# Comparing antibody variants against YgiN

The target is the quinol monooxygenase YgiN from Cellvibrionaceae. The site is a mostly helical surface, together with a few residues from neighbouring strands, and the binder is an antibody Fv.

Target sequence: MSEVNLLVRVSAKEEHIEELKAEMRKAQALTHQEAGCIRYQFYQDRKVPHMFYVQECYKDKTAFLAHANSDHMAAYLATTEGMIQSVDMHKVDPV

Starting design: VH: QVQLVQSGAEVKKPGASVKVSCKAFGYTSTNYYMHWVRQAPGQGLEWVGWIIIGKDLTRYAQKFQGRVTMTRDTSISTAYMELSRLRSDDTAVYYCAREIRSIFSPSFSWGQGTMVTVSS VL: DIQMTQSPSSVSASVGDRVTIACQASQYTFMNLNWYQQRPGKAPQLLIYKASTLESGVPSRFSGSGSGTDFTLTINSLQPEDFATYYCQQVLFRRITFGGGTKLEIK

Predicted structure:
Amino acid sequence: MSEVNLLVRVSAKEEHIEELKAEMRKAQALTHQEAGCIRYQFYQDRKVPHMFYVQECYKDKTAFLAHANSDHMAAYLATTEGMIQSVDMHKVDPV
Amino acid sequence: QVQLVQSGAEVKKPGASVKVSCKAFGYTSTNYYMHWVRQAPGQGLEWVGWIIIGKDLTRYAQKFQGRVTMTRDTSISTAYMELSRLRSDDTAVYYCAREIRSIFSPSFSWGQGTMVTVSS
Amino acid sequence: DIQMTQSPSSVSASVGDRVTIACQASQYTFMNLNWYQQRPGKAPQLLIYKASTLESGVPSRFSGSGSGTDFTLTINSLQPEDFATYYCQQVLFRRITFGGGTKLEIK
Repeated sequence: MSEVNLLVRVSAKEEHIEELKAEMRKAQALTHQEAGCIRYQFYQDRKVPHMFYVQECYKDKTAFLAHANSDHMAAYLATTEGMIQSVDMHKVDPV
Repeated sequence: QVQLVQSGAEVKKPGASVKVSCKAFGYTSTNYYMHWVRQAPGQGLEWVGWIIIGKDLTRYAQKFQGRVTMTRDTSISTAYMELSRLRSDDTAVYYCAREIRSIFSPSFSWGQGTMVTVSS
Repeated sequence: DIQMTQSPSSVSASVGDRVTIACQASQYTFMNLNWYQQRPGKAPQLLIYKASTLESGVPSRFSGSGSGTDFTLTINSLQPEDFATYYCQQVLFRRITFGGGTKLEIK
């Protein structure tokens, strides 16, 4: 299977948590409209409110690159630049 | 093929501002990214930021937040980069670079560069 | 940010030699990597995009390989016009970073 699976950890600046969540909801809704998006879901850590996790799955590399280069991702990244402490992205395989 | 022509060299004093222009020839297209990249003498390439010409949306490298402004004038197919509160280590050649293959992995066409010298 | 580590910083070689230049990314970039040649006083010129796709007009002695984190530019029979500085550029999510450059000098 040539699916692309990502697990992403996003640490928010604490003063921007609610603002970031609003932007994440918008990005999630638009990403679900991509023909090649299988799954795209933000999660907030139950104990560490500024910590978020993203589960992503795309049908192939082309679908992932279409997501990465989309206007809605450009808008999300530009808008959230000052809200985020760190991002760790891991390309993973299902077990 | 789009050709990018940049404004001429500038000499500035510390504390001043500089505004570099980048005119696109070949025909105004729809939304596209214009990037700005600089290179200090004898040094490597450093990304400054981008603007989406059709949407006036920008993203700047963190190093330049608060000092750089990227704008455009679509009526004359020109993008601008303004850098304020200049200091001597801002001395560099500043390039504009337009995305030419944006769908899957961006690649770029470059302007000729604009030398900005900051000296007291 | 994705850090790009480019090696070597300089290399001295003879015409006809095979030269390899490496770039390593601090995070997975898929195939979002370009290679540039820059002559003194000139803008960078694109050699390779999408890690391995040769730009139109670039001689076939240039090739790119790799994906993810490890990328290589190879020149398979060095010519006099190839003495220049080479840069990798990662472009994932349009958060651009460049390698530090490799100066290729004639021996």

All structures and effects on binding here are computational predictions, not measurements. Binder residues are marked heavy or light and numbered sequentially along each chain, without an antibody numbering scheme. Unmarked residues belong to the target. Each variant is made from and compared with the reference, the best design so far.

## 1. Heavy F104->D and light N32->L

Q: What happens when an aromatic residue in CDR-H3 turns acidic and a polar one in CDR-L1 turns hydrophobic?

A: Predicted affinity rises sharply, and this variant becomes the reference. Heavy F104 lies against T62 and L65 and makes a backbone hydrogen bond to N69, whereas the aspartate only grazes L65. Light position 32 brushes L65 before and after, and leucine may suit that nonpolar neighbour better. Heavy Q62 also gains contacts with E81 and I84. Neither change can be credited alone.

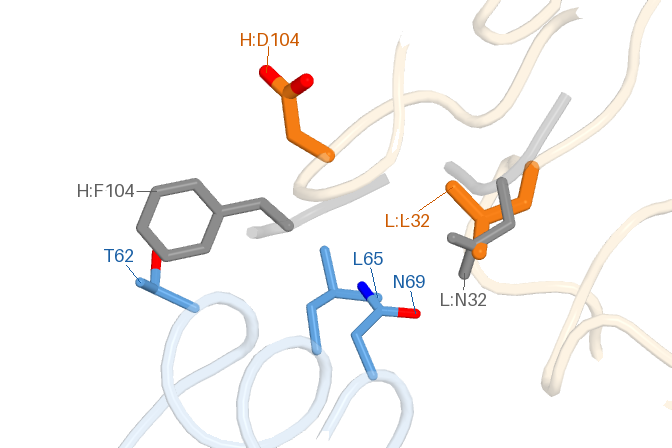
Heavy F104->D and light N32->L, with old side chains in gray, new ones in orange, and target T62, L65 and N69 in blue. Dashes in these pictures mark polar contacts in a single prediction; only those that persist from model to model count as bonds in the text.

## 2. Heavy I103->P and light M31->G

Q: How do proline in CDR-H3 and glycine in CDR-L1 fare?

A: The pair is predicted to be tolerated, with no clear gain, so the reference stays. Proline keeps the backbone hydrogen bond to N69 and adds packing there, while glycine gives up a faint contact with K61. The binder shifts, and D71 trades its salt bridge with heavy K55 for a hydrogen bond with heavy Y33. Gains and losses may cancel.

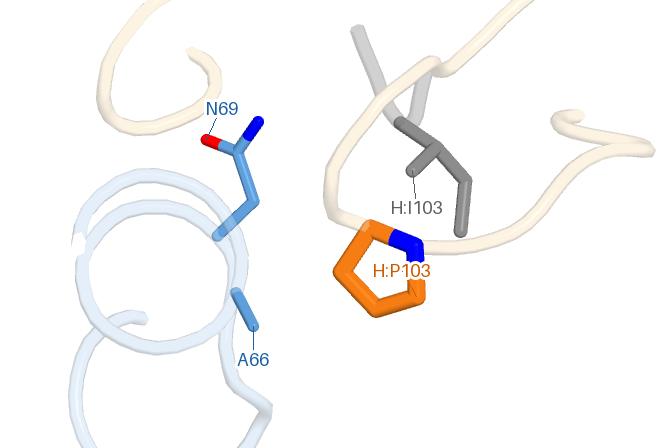
Heavy I103->P with target A66 and N69.

## 3. Light R95->S

Q: What follows when serine replaces this CDR-L3 arginine?

A: The variant is expected to be a weaker binder. Arginine forms a salt bridge with E81, while the short, neutral serine finds no lasting contact. Heavy Q62 also loses its hold on E81. The glutamate appears to favor a long, positive partner here.

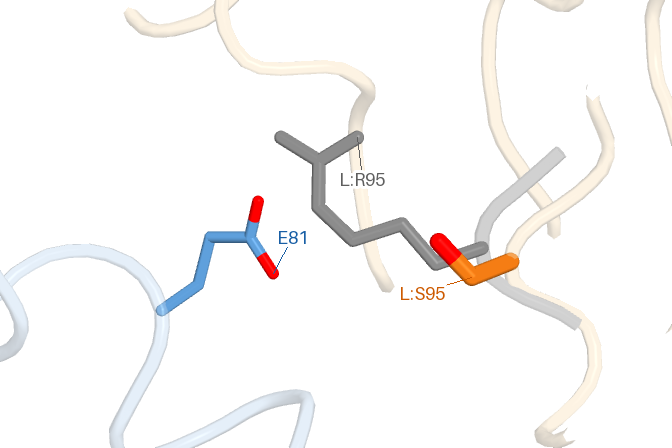
Light R95->S with target E81.

## 4. Light L32->Q

Q: How does glutamine compare with leucine at this CDR-L1 position?

A: Predicted affinity falls steeply. Leucine grazes L65, and glutamine grazes K61 instead. Such faint contacts do not explain the size of the drop, but a preference for a nonpolar side chain would fit both this result and variant 1.

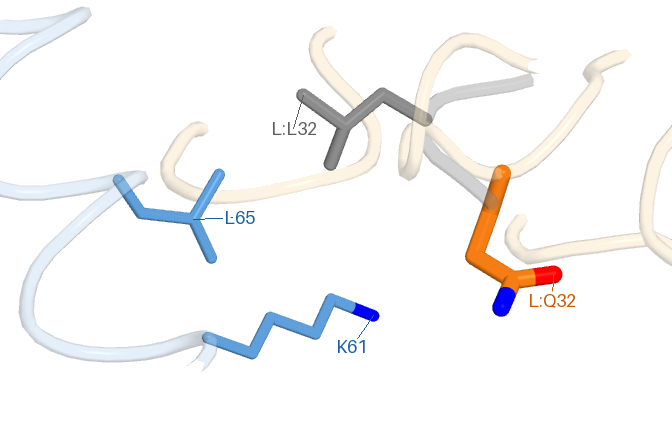
Light L32->Q with target K61 and L65.

## 5. Light F30->R

Q: What if a CDR-L1 phenylalanine becomes arginine?

A: The change is predicted to be severely damaging. The ring sits among V4, L6, K61, F64 and K91, spanning strands and helix. Arginine lies along M89, H90 and K91 instead, and the binder moves. A charged group probably cannot replace the ring on this largely hydrophobic patch.

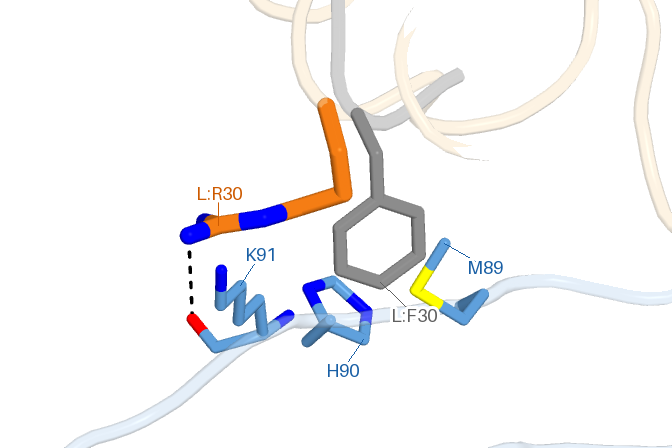
Light F30->R with target M89, H90 and K91, the old binder laid onto the new pose.

## 6. Light Q27->R and light F30->D

Q: What do a positive and a negative charge do in CDR-L1?

A: Predicted affinity falls. Light R27 forms a salt bridge with D88, and light D30 forms one with K61, but the ring's hydrophobic contacts are gone. Read alongside variant 5, this suggests that the new charge pairs do not repay the loss of phenylalanine.

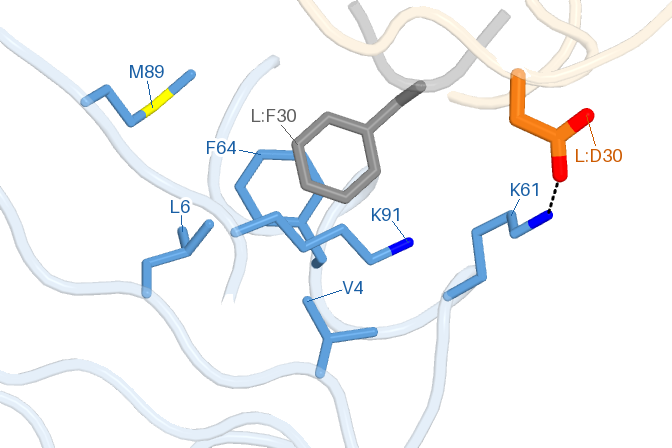
Light F30->D with target V4, L6, K61, F64, M89 and K91.

## 7. Heavy I103->Q and light Y28->N

Q: What comes of placing amide side chains in CDR-H3 and CDR-L1?

A: This variant is expected to be a stronger binder and becomes the reference. Both positions loosen their contacts: heavy Q103 lacks isoleucine's backbone hydrogen bond to N69, and light N28 only skims K91, where tyrosine rests against it. Meanwhile, heavy D104 gains a backbone hydrogen bond to N69, and heavy Y33 engages D71 and A74. The benefit may be indirect and cannot be assigned to either change.

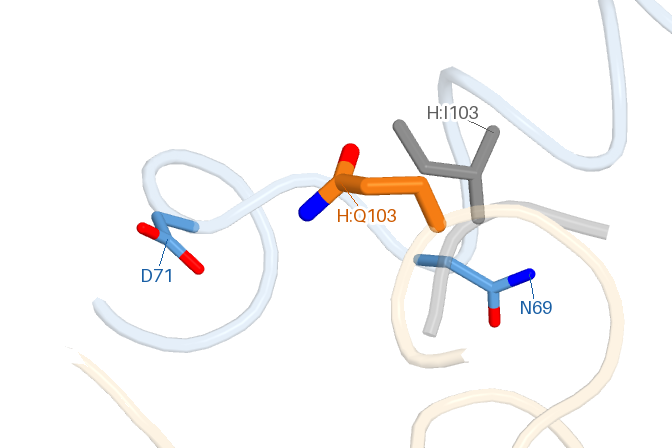
Heavy I103->Q with target N69 and D71, the old binder laid onto the new pose.

## 8. Heavy R59->H and heavy Q103->M

Q: How does the interface respond to histidine in CDR-H2 and methionine in CDR-H3?

A: A much weaker binder is expected. Histidine keeps contact with A78 and adds L77, but offers E81 a hydrogen bond in place of arginine's salt bridge. Methionine settles against N69 and takes over the backbone hydrogen bond from heavy D104. The lost charge pair is a plausible cause, though neither change is tested alone.

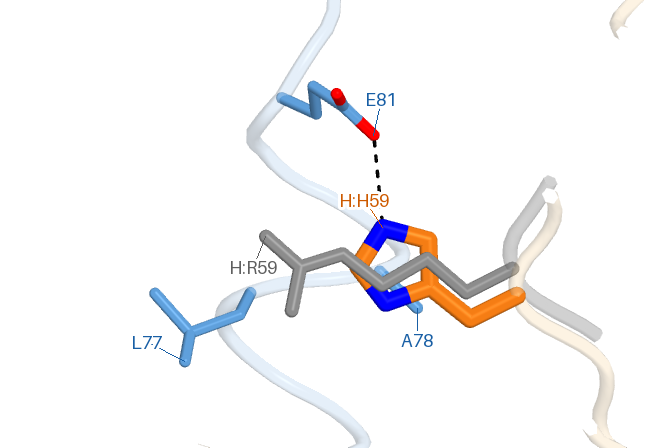
Heavy R59->H with target L77, A78 and E81.

## 9. Heavy N31->D and heavy S102->T

Q: What is the effect of an acid in CDR-H1 and an extra methyl group in CDR-H3?

A: Predicted affinity holds about level, and the reference is kept. Heavy N31 only skims D71, and aspartate brings a like charge close to it. Threonine, like serine, just brushes N69. Both positions seem peripheral.

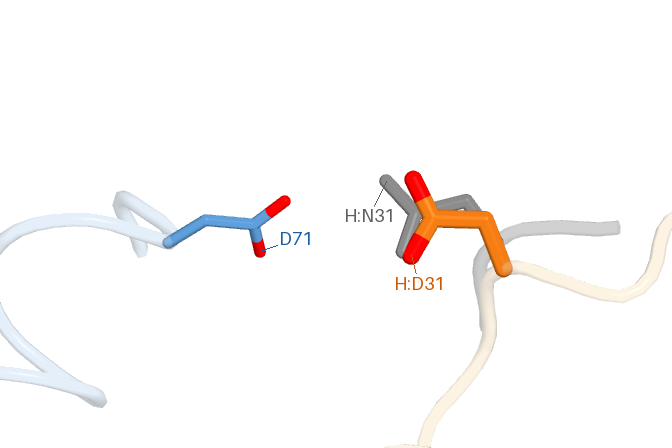
Heavy N31->D with target D71.

## 10. Heavy D104->Y and light F93->I

Q: What if CDR-H3 takes a tyrosine and CDR-L3 an isoleucine?

A: The pair is predicted to be severely damaging. In the reference, light F93 nestles among F64, A68, L77 and M89, and heavy D104 makes a backbone hydrogen bond to N69. The variant cannot be placed reliably on the target, so its contacts are unknown, and either change could be responsible.

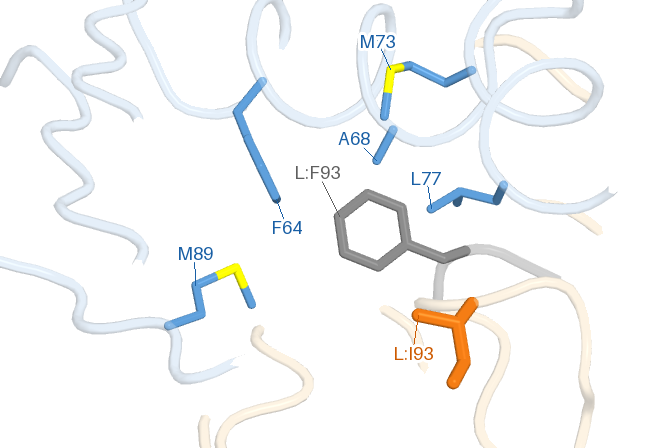
Light F93->I with target F64, A68, M73, L77 and M89, the variant laid onto the earlier design's pose.

## 11. Heavy I52->H

Q: How does histidine compare with isoleucine in CDR-H2?

A: The change is predicted to be advantageous and enters the reference. Isoleucine has no lasting contact with the target, while histidine just reaches D71. Elsewhere, light R94 loses its packing against N69. A polar ring may suit the acidic neighbour, but so faint a contact is at most a partial explanation.

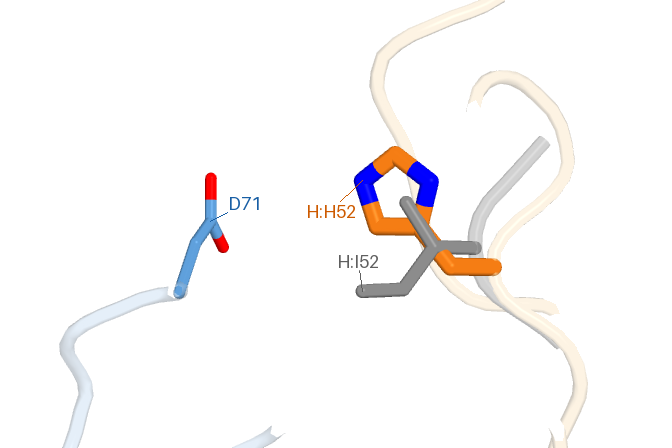
Heavy I52->H with target D71.

## 12. Light F93->M

Q: What happens when methionine replaces this CDR-L3 ring?

A: Predicted affinity falls sharply. Methionine still meets A68 and L77 and gains a backbone hydrogen bond to N69, but loses F64 and M89. Hydrophobicity alone seems insufficient. The broad ring probably fills this patch better, which would also fit variant 10.

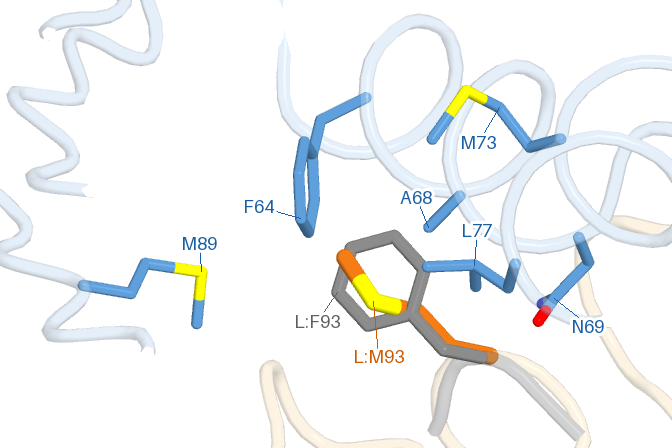
Light F93->M with target F64, A68, N69, M73, L77 and M89.

## 13. Heavy D104->T and light R95->N

Q: What if a charged residue in each CDR3 becomes neutral and polar?

A: The result is expected to be a weaker binder. Threonine lies against T62, L65 and A66, and the backbone hydrogen bond to N69 passes to heavy Q103. Asparagine loses the salt bridge with E81, which may account for the decline, given variant 3.

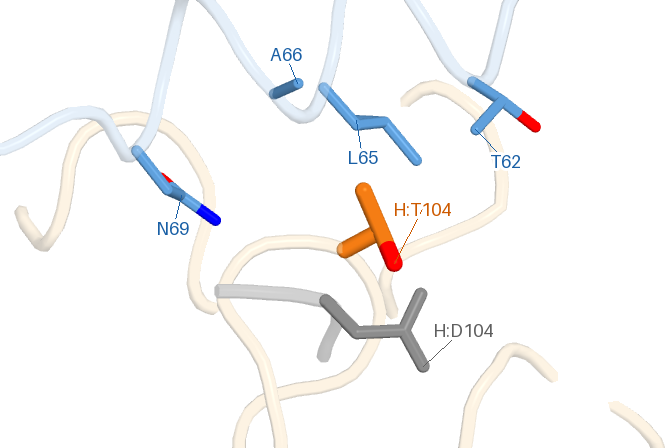
Heavy D104->T with target T62, L65, A66 and N69.

## 14. Heavy Q103->P and light R95->Y

Q: How do proline in CDR-H3 and tyrosine in CDR-L3 fare together?

A: They are predicted to be damaging. Proline presses against N69 and takes the backbone hydrogen bond from heavy D104, while tyrosine makes no stable contact. Since proline is tolerated in variant 2, the missing salt bridge with E81 is the likelier cause.

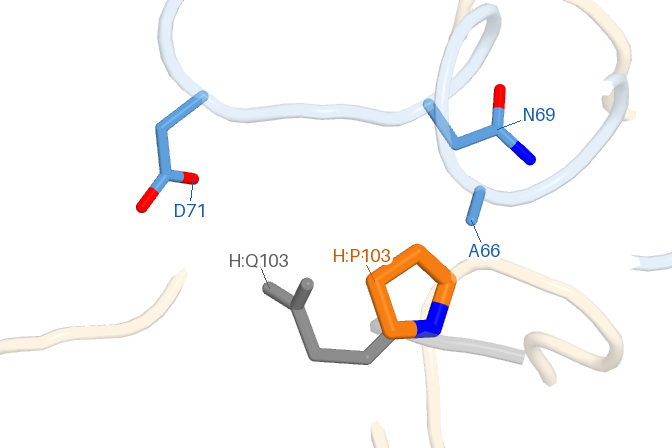
Heavy Q103->P with target A66, N69 and D71.

## 15. Heavy Y33->W

Q: What does a larger aromatic ring do in CDR-H1?

A: Predicted affinity falls. Tyrosine rests on A74 and hydrogen bonds to D71. Tryptophan touches both but loses the bond, suggesting that the hydroxyl matters more than added surface.

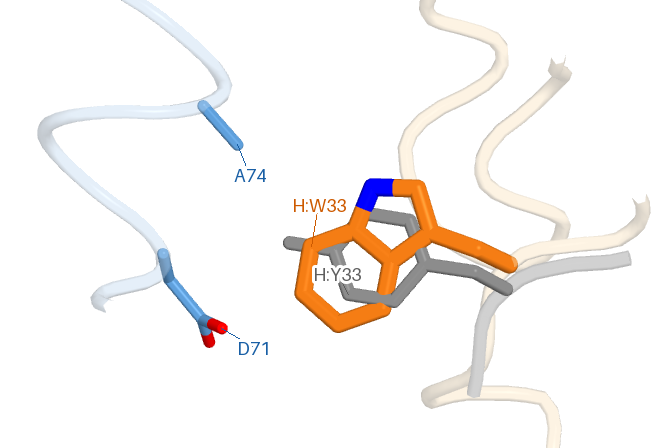
Heavy Y33->W with target D71 and A74.

## The resulting design

Variant 11 is the best overall, with predicted affinity far above that of the start. It carries heavy I52->H, heavy I103->Q, heavy F104->D, light Y28->N and light N32->L.

Final design: VH: QVQLVQSGAEVKKPGASVKVSCKAFGYTSTNYYMHWVRQAPGQGLEWVGWIHIGKDLTRYAQKFQGRVTMTRDTSISTAYMELSRLRSDDTAVYYCAREIRSQDSPSFSWGQGTMVTVSS VL: DIQMTQSPSSVSASVGDRVTIACQASQNTFMLLNWYQQRPGKAPQLLIYKASTLESGVPSRFSGSGSGTDFTLTINSLQPEDFATYYCQQVLFRRITFGGGTKLEIK

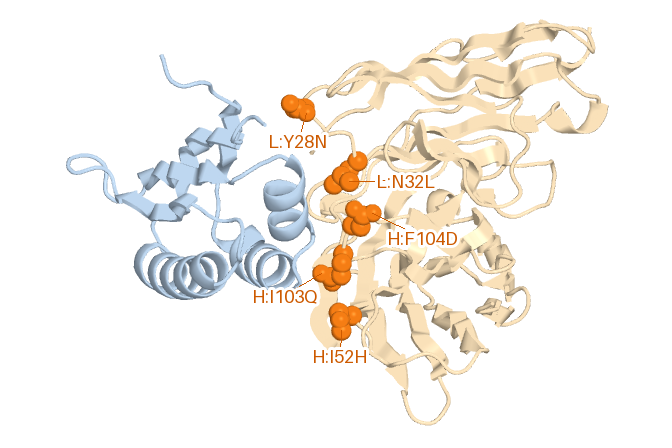
The whole final complex, with the target pale blue, the binder pale orange, and side chains that differ from the start as orange spheres.

## What this target wants from a binder

The predictions favor phenylalanine at light 30 and light 93, covering the hydrophobic surface formed by L6, F64, A68, L77 and M89. Beside them, light L92 meets F64, and leucine is preferred to glutamine at light 32, next to L65.

They also favor complementary partners for the target's acids. E81 pairs with arginines at light 95 and heavy 59, with firmer evidence for light 95. D71 takes a hydrogen bond from heavy Y33 and a salt bridge from heavy K55, with histidine favored nearby at heavy 52.

Heavy W50 and heavy L57 cover the helix alanines A74, A75 and A78, though neither is varied. Near N69, the best design has polar residues at heavy 103 and heavy 104, whose individual contributions remain unresolved.

The predictions argue against charged residues at light 30, nonaromatic replacements at light 93, tryptophan at heavy 33, and giving up either salt bridge with E81.